# Redesigning a minibinder against PaREP6

A tyrosine lies among small hydrophobic and charged side chains on a helical face of PaREP6, the *Pyrobaculum* protein targeted here by an 83-residue minibinder. All structures and binding effects below were computed, not measured.

Target sequence: MAEETKLIRRRAFQYVEIEEILAREAEAREMRRREANWDFINSLPPRLRAALVYYIETGDLYVASRIAGMKMEEFNELRIRANIPHVN

Starting binder: SDEEEIEELNDKLNSFKEIITNDDTEEPEDEEIELMEKLEEELLELKSNVIIKSKGNPSLIYNTYKVYYKFRTLYQVLDLIIQ

Each design was compared with its parent sequence, the best found up to that point.

## Design 1: K17Q and I20V

K17Q and I20V changed helix 1 of the starting binder, which had no reliable placement and so no assignable contacts. The design ranked far higher and became the parent sequence. Q17 packed against target V63, while V20 met target I67 and made a backbone hydrogen bond to target R47. Removing a positive charge near an arginine-bearing surface may have helped, as may the smaller valine.

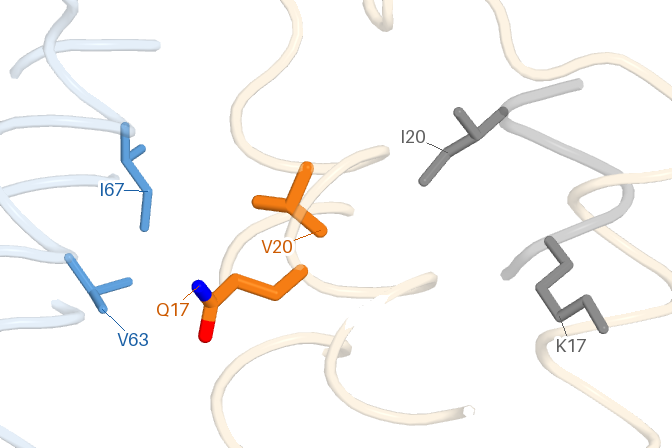
K17Q and I20V near target V63 and I67, with the old binder overlaid on the new pose (old side chains gray, new orange, target blue). These views use one predicted model apiece and draw its polar contacts as dashes; some don't hold up in repeat predictions, and the text doesn't count them.

## Design 2: T73D and Q76W

In helix 3, T73D replaced a threonine touching target Y54, E57 and T58, and Q76W replaced a glutamine without a steady partner. Predicted binding suffered greatly, and no dependable pose remained. Aspartate may have repelled target E57, although the bulky tryptophan could also have contributed.

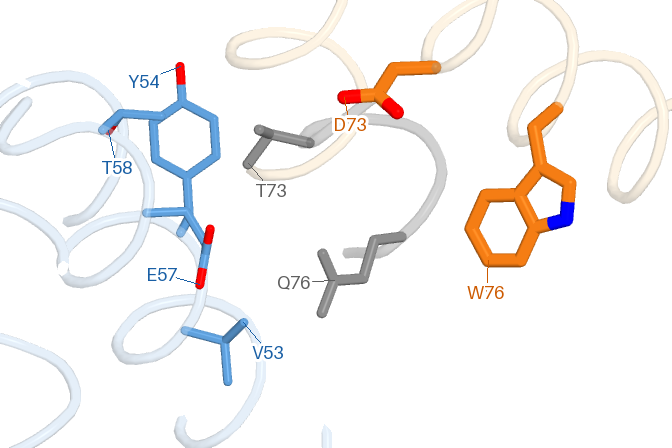
T73D and Q76W overlaid on the parent pose, beside target V53, Y54, E57 and T58.

## Design 3: P58D

P58D changed a proline early in helix 3 that rested on target Q14 and Y15. The modelled interaction became much weaker, and the binder could no longer be placed reliably. A charged side chain probably substituted poorly for the compact, nonpolar ring.

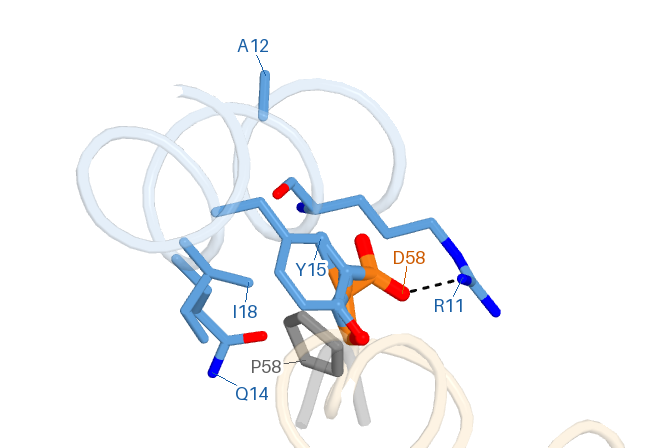
P58D with target R11, A12, Q14, Y15 and I18.

## Design 4: Q17H and T21S

Before Q17H and T21S in helix 1, Q17 touched target V63 and T21 touched target R66 and I67. This design ranked far lower. H17 only grazed target Y54 and V63, and S21 kept only target R66. Binder V20 and V77 also lost target I67, suggesting a loosening that new contacts from K70 and L74 could not offset.

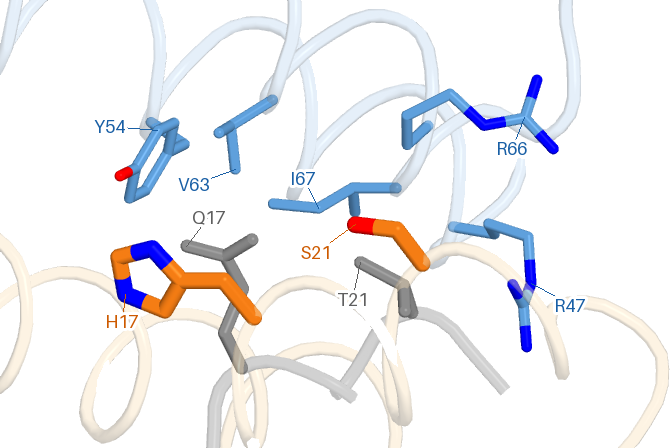
Q17H and T21S with target R47, Y54, V63, R66 and I67.

## Design 5: G56V and Y62M

G56V changed a loop glycine that brushed target R11 and Y15. Y62M removed a helix 3 tyrosine that covered target I18, I21 and L22 and hydrogen-bonded to target E25. Together they were predicted to impair binding severely, leaving no trustworthy pose. Methionine lacks tyrosine's ring and hydroxyl, and valine restricts a loop, so either could have been responsible.

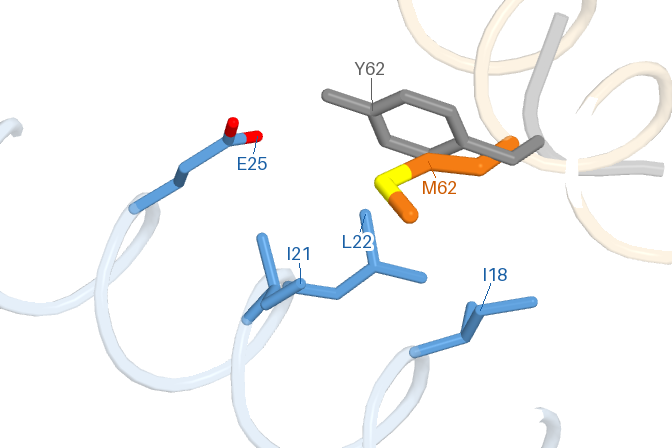
Y62M with target I18, I21, L22 and E25.

## Design 6: P58S and T73A

P58S and T73A changed helix 3, where proline met target Q14 and Y15, and threonine met target Y54, E57 and T58. The modelled interaction weakened. S58 touched target I18 instead, A73 kept only target Y54, and binder Y69 lost its hydrogen bonds to target R29 and E57. Lost proline packing was a plausible cause, though not isolated here.

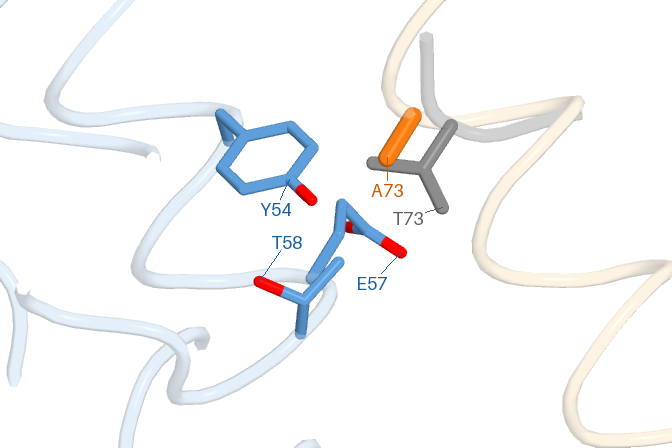
T73A with target Y54, E57 and T58.

## Design 7: T21A, T73A and L80I

T21A trimmed the helix 1 residue on target R66 and I67. In helix 3, T73A trimmed the one on target Y54, E57 and T58, and L80I reshaped the one on target A50 and V53. Predicted binding improved, making this the parent sequence.

A21 retained target R66, A73 retained target Y54, and I80 additionally reached target P46. Binder Q17 gained a hydrogen bond to target Y54, and K70 a salt bridge to target D60, although Y69 lost its hydrogen bonds. Smaller side chains may have let the helices settle better, but no single change could be credited.

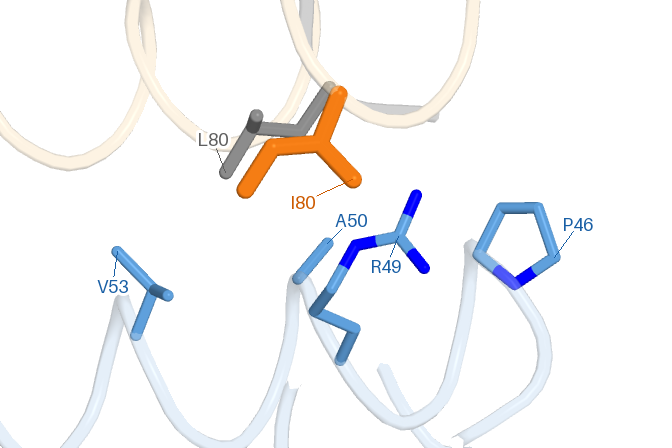
L80I with target P46, R49, A50 and V53.

## Design 8: T25I, I51E and P58D

T25I changed a loop residue grazing target R47, I51E a helix 2 residue with no lasting target contact, and P58D the proline on target R11, Q14 and Y15. The design ranked lower. Contacts at positions 25 and 51 were unchanged, while D58 touched only target I18 and the binder's K70 salt bridge disappeared. As in design 3, losing the proline seemed the likely cost.

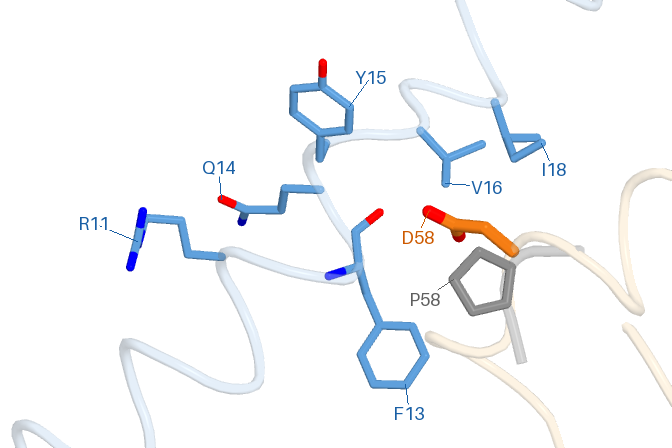
P58D with target R11, F13, Q14, Y15, V16 and I18.

## Design 9: N22S, Y65H and V77A

N22S changed a loop residue hydrogen-bonded to target R66. In helix 3, Y65H changed the ring on target L22, and V77A shortened a residue packed against target A50, Y54 and I67. The modelled interaction grew stronger, and all three changes were carried forward.

S22 made a backbone hydrogen bond to target R47, H65 stayed on target L22, and A77 only skimmed valine's partners. Binder Y69 now hydrogen-bonded to target R29, R33 and E57, which perhaps outweighed the polar contacts lost by binder Q17, D23 and K70.

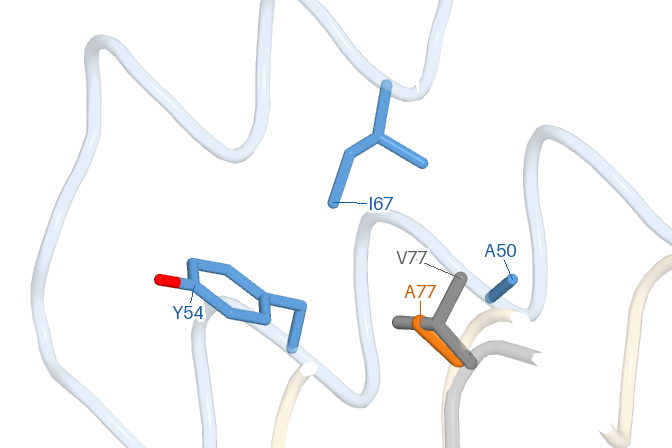
V77A with target A50, Y54 and I67.

## Design 10: Y69H and I80L

In helix 3, Y69H replaced the tyrosine bonded to target R29, R33 and E57, and I80L the isoleucine on target P46, R49, A50 and V53. The ranking was essentially unchanged, so the parent sequence stayed. H69 hydrogen-bonded to target R29 and the backbone of target E57, while L80 kept target A50 and V53. Those contacts apparently sufficed.

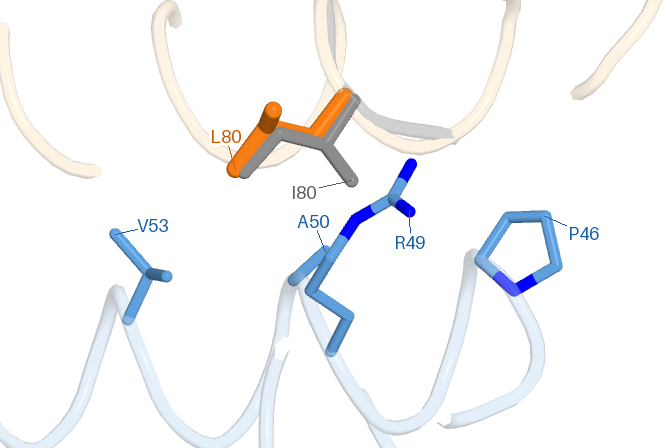
I80L with target P46, R49, A50 and V53.

## Design 11: K55P

K55P replaced a loop lysine that lightly touched target Y15. It ranked higher and became the parent sequence. P55 touched that tyrosine just as lightly, and binder P58 lost target R11, so contacts did not explain the gain. Proline may have stiffened the loop before helix 3.

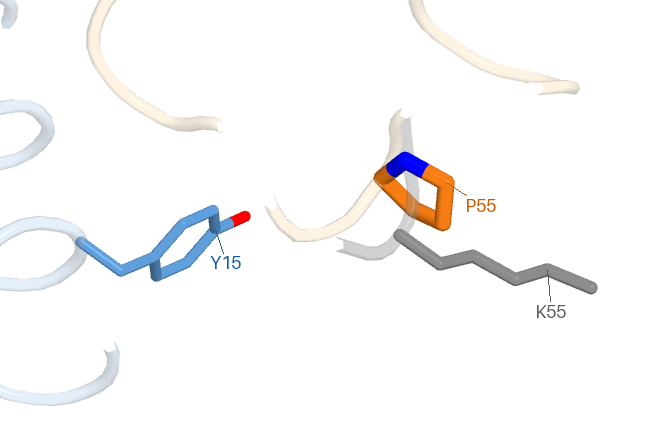
K55P beside target Y15.

## Design 12: P58D, Y62L and K66H

P58D, Y62L and K66H ran along helix 3. P58 had touched target Q14, Y15 and I18, Y62 had covered target I18, I21, L22 and E25, and K66 had formed a salt bridge with that glutamate. Predicted binding fell sharply. D58 kept only target I18, L62 kept target I21 and L22, and H66 hydrogen-bonded to target E25. The pose shifted and binder Q17 and V20 lost their contacts, suggesting that this stretch helped position the whole binder.

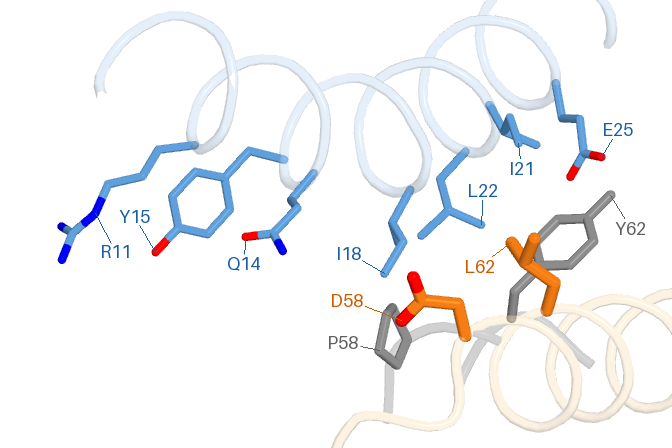
P58D and Y62L with target R11, Q14, Y15, I18, I21, L22 and E25.

## Design 13: K66H

K66H alone replaced the lysine paired with target E25. The modelled interaction got weaker. H66 found no steady partner, and binder G56 lost its backbone hydrogen bond to target R11. Histidine, shorter and mostly neutral, probably could not stand in for the salt bridge.

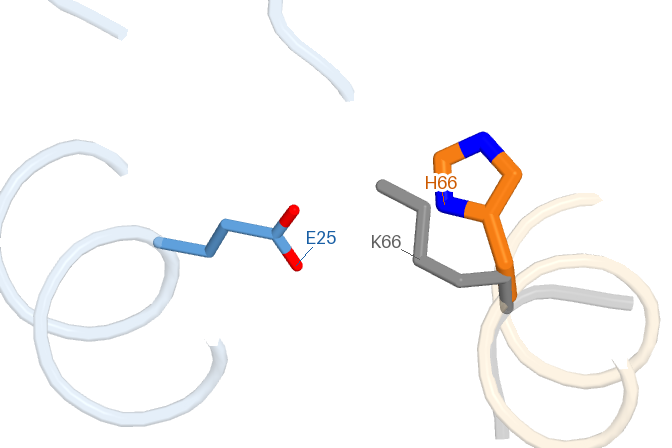
K66H beside target E25.

## Design 14: A73P

A73P changed the helix 3 alanine resting on target Y54. The design ranked far lower. P73 touched target Y54, E57 and T58, but binder Y69 lost its hydrogen bonds. Proline lacks a backbone amide hydrogen and likely distorted the middle of the helix.

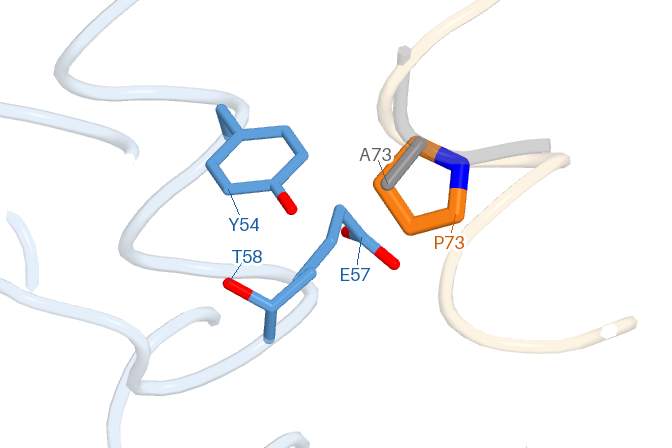
A73P with target Y54, E57 and T58.

## Design 15: T25I, P58Y and A77S

T25I changed the loop residue grazing target R47, P58Y the proline on target Q14, Y15 and I18, and A77S the alanine skimming target A50, Y54 and I67. The combination was predicted to impair binding greatly, and no reliable pose emerged. Tyrosine may have crowded the proline's site, or serine may have suited its nonpolar surroundings poorly.

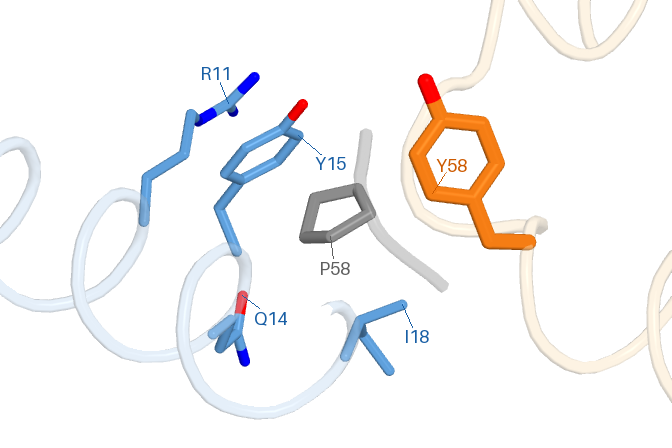
P58Y overlaid on the parent pose, beside target R11, Q14, Y15 and I18.

## Design 16: Y69E, L74F and A77V

Y69E replaced the tyrosine bonded to target R29, R33 and E57. Further along helix 3, L74F enlarged a residue on target Y54, and A77V one lightly touching target A50, Y54 and I67. The modelled interaction was much weaker.

E69 formed a salt bridge with target R29 but lay near the like charge of target E25. F74 and V77 both packed against target Y54 and I67, while binder V20 lost that isoleucine and S22 lost target R47. Charge repulsion and crowding of helix 1 were both plausible causes.

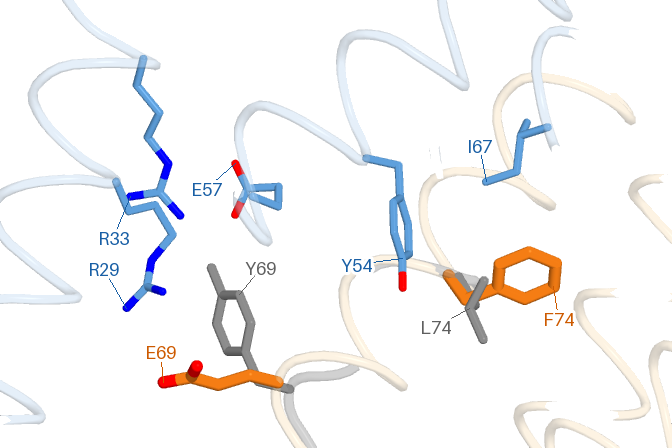
Y69E and L74F with target R29, R33, Y54, E57 and I67.

## Design 17: G56Y, Y69W and Q76Y

G56Y changed the loop glycine bonded to target R11, Y69W the tyrosine bonded to target R29, R33 and E57, and Q76Y the glutamine on target V53. The ranking dropped steeply. Y56 kept the backbone bond, but Y76 had no steady partner. W69 lay against target R29 and bonded only to the backbone of target E57. Losing the hydroxyl may have mattered, although histidine had been tolerated there, so added bulk at any of these positions was also suspect.

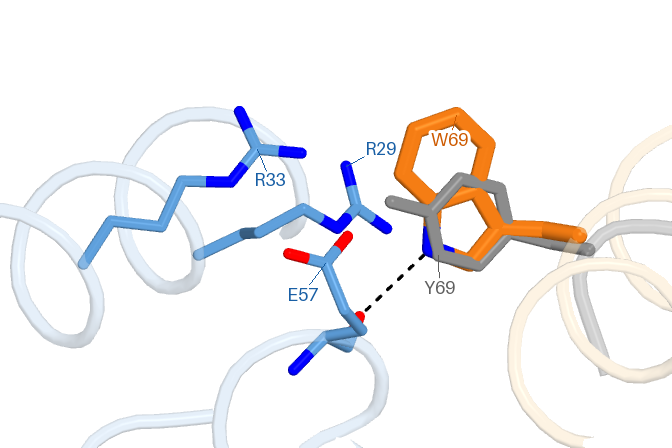
Y69W with target R29, R33 and E57.

## The final design and what the target favored

Design 11 was the best overall, ranking far above the start with a confidently predicted interface. It carried K17Q, I20V, T21A, N22S, K55P, Y65H, T73A, V77A and L80I.

Final sequence: SDEEEIEELNDKLNSFQEIVASDDTEEPEDEEIELMEKLEEELLELKSNVIIKSPGNPSLIYNTHKVYYKFRALYQALDIIIQ

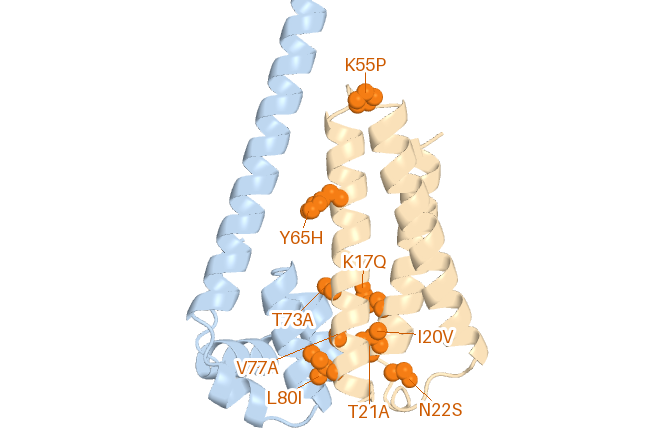
The final complex, with the target pale blue, the binder pale orange and side chains differing from the start as orange spheres.

The predictions favored an interface carried mainly by binder helix 3. Proline at 58 met target Q14, Y15 and I18, tyrosine at 62 covered target I18, I21 and L22, and lysine at 66 paired with target E25. Position 69 suited a hydrogen-bonding ring, tyrosine or possibly histidine, facing target R29 and E57. Higher-ranked combinations had alanines at 73 and 77 near target Y54, and a branched hydrophobic residue at 80 on target A50 and V53. Binder Q17, V20, A21 and S22 formed a second patch against target V63, I67, R66 and R47, and proline was favored at loop position 55.

The predictions argued against replacing binder P58, exchanging K66 for histidine or putting proline at 73. Less certainly, because these changes came in combinations, they also disfavored acidic residues at 69 and 73 and bulkier ones at 56, 74 and 76.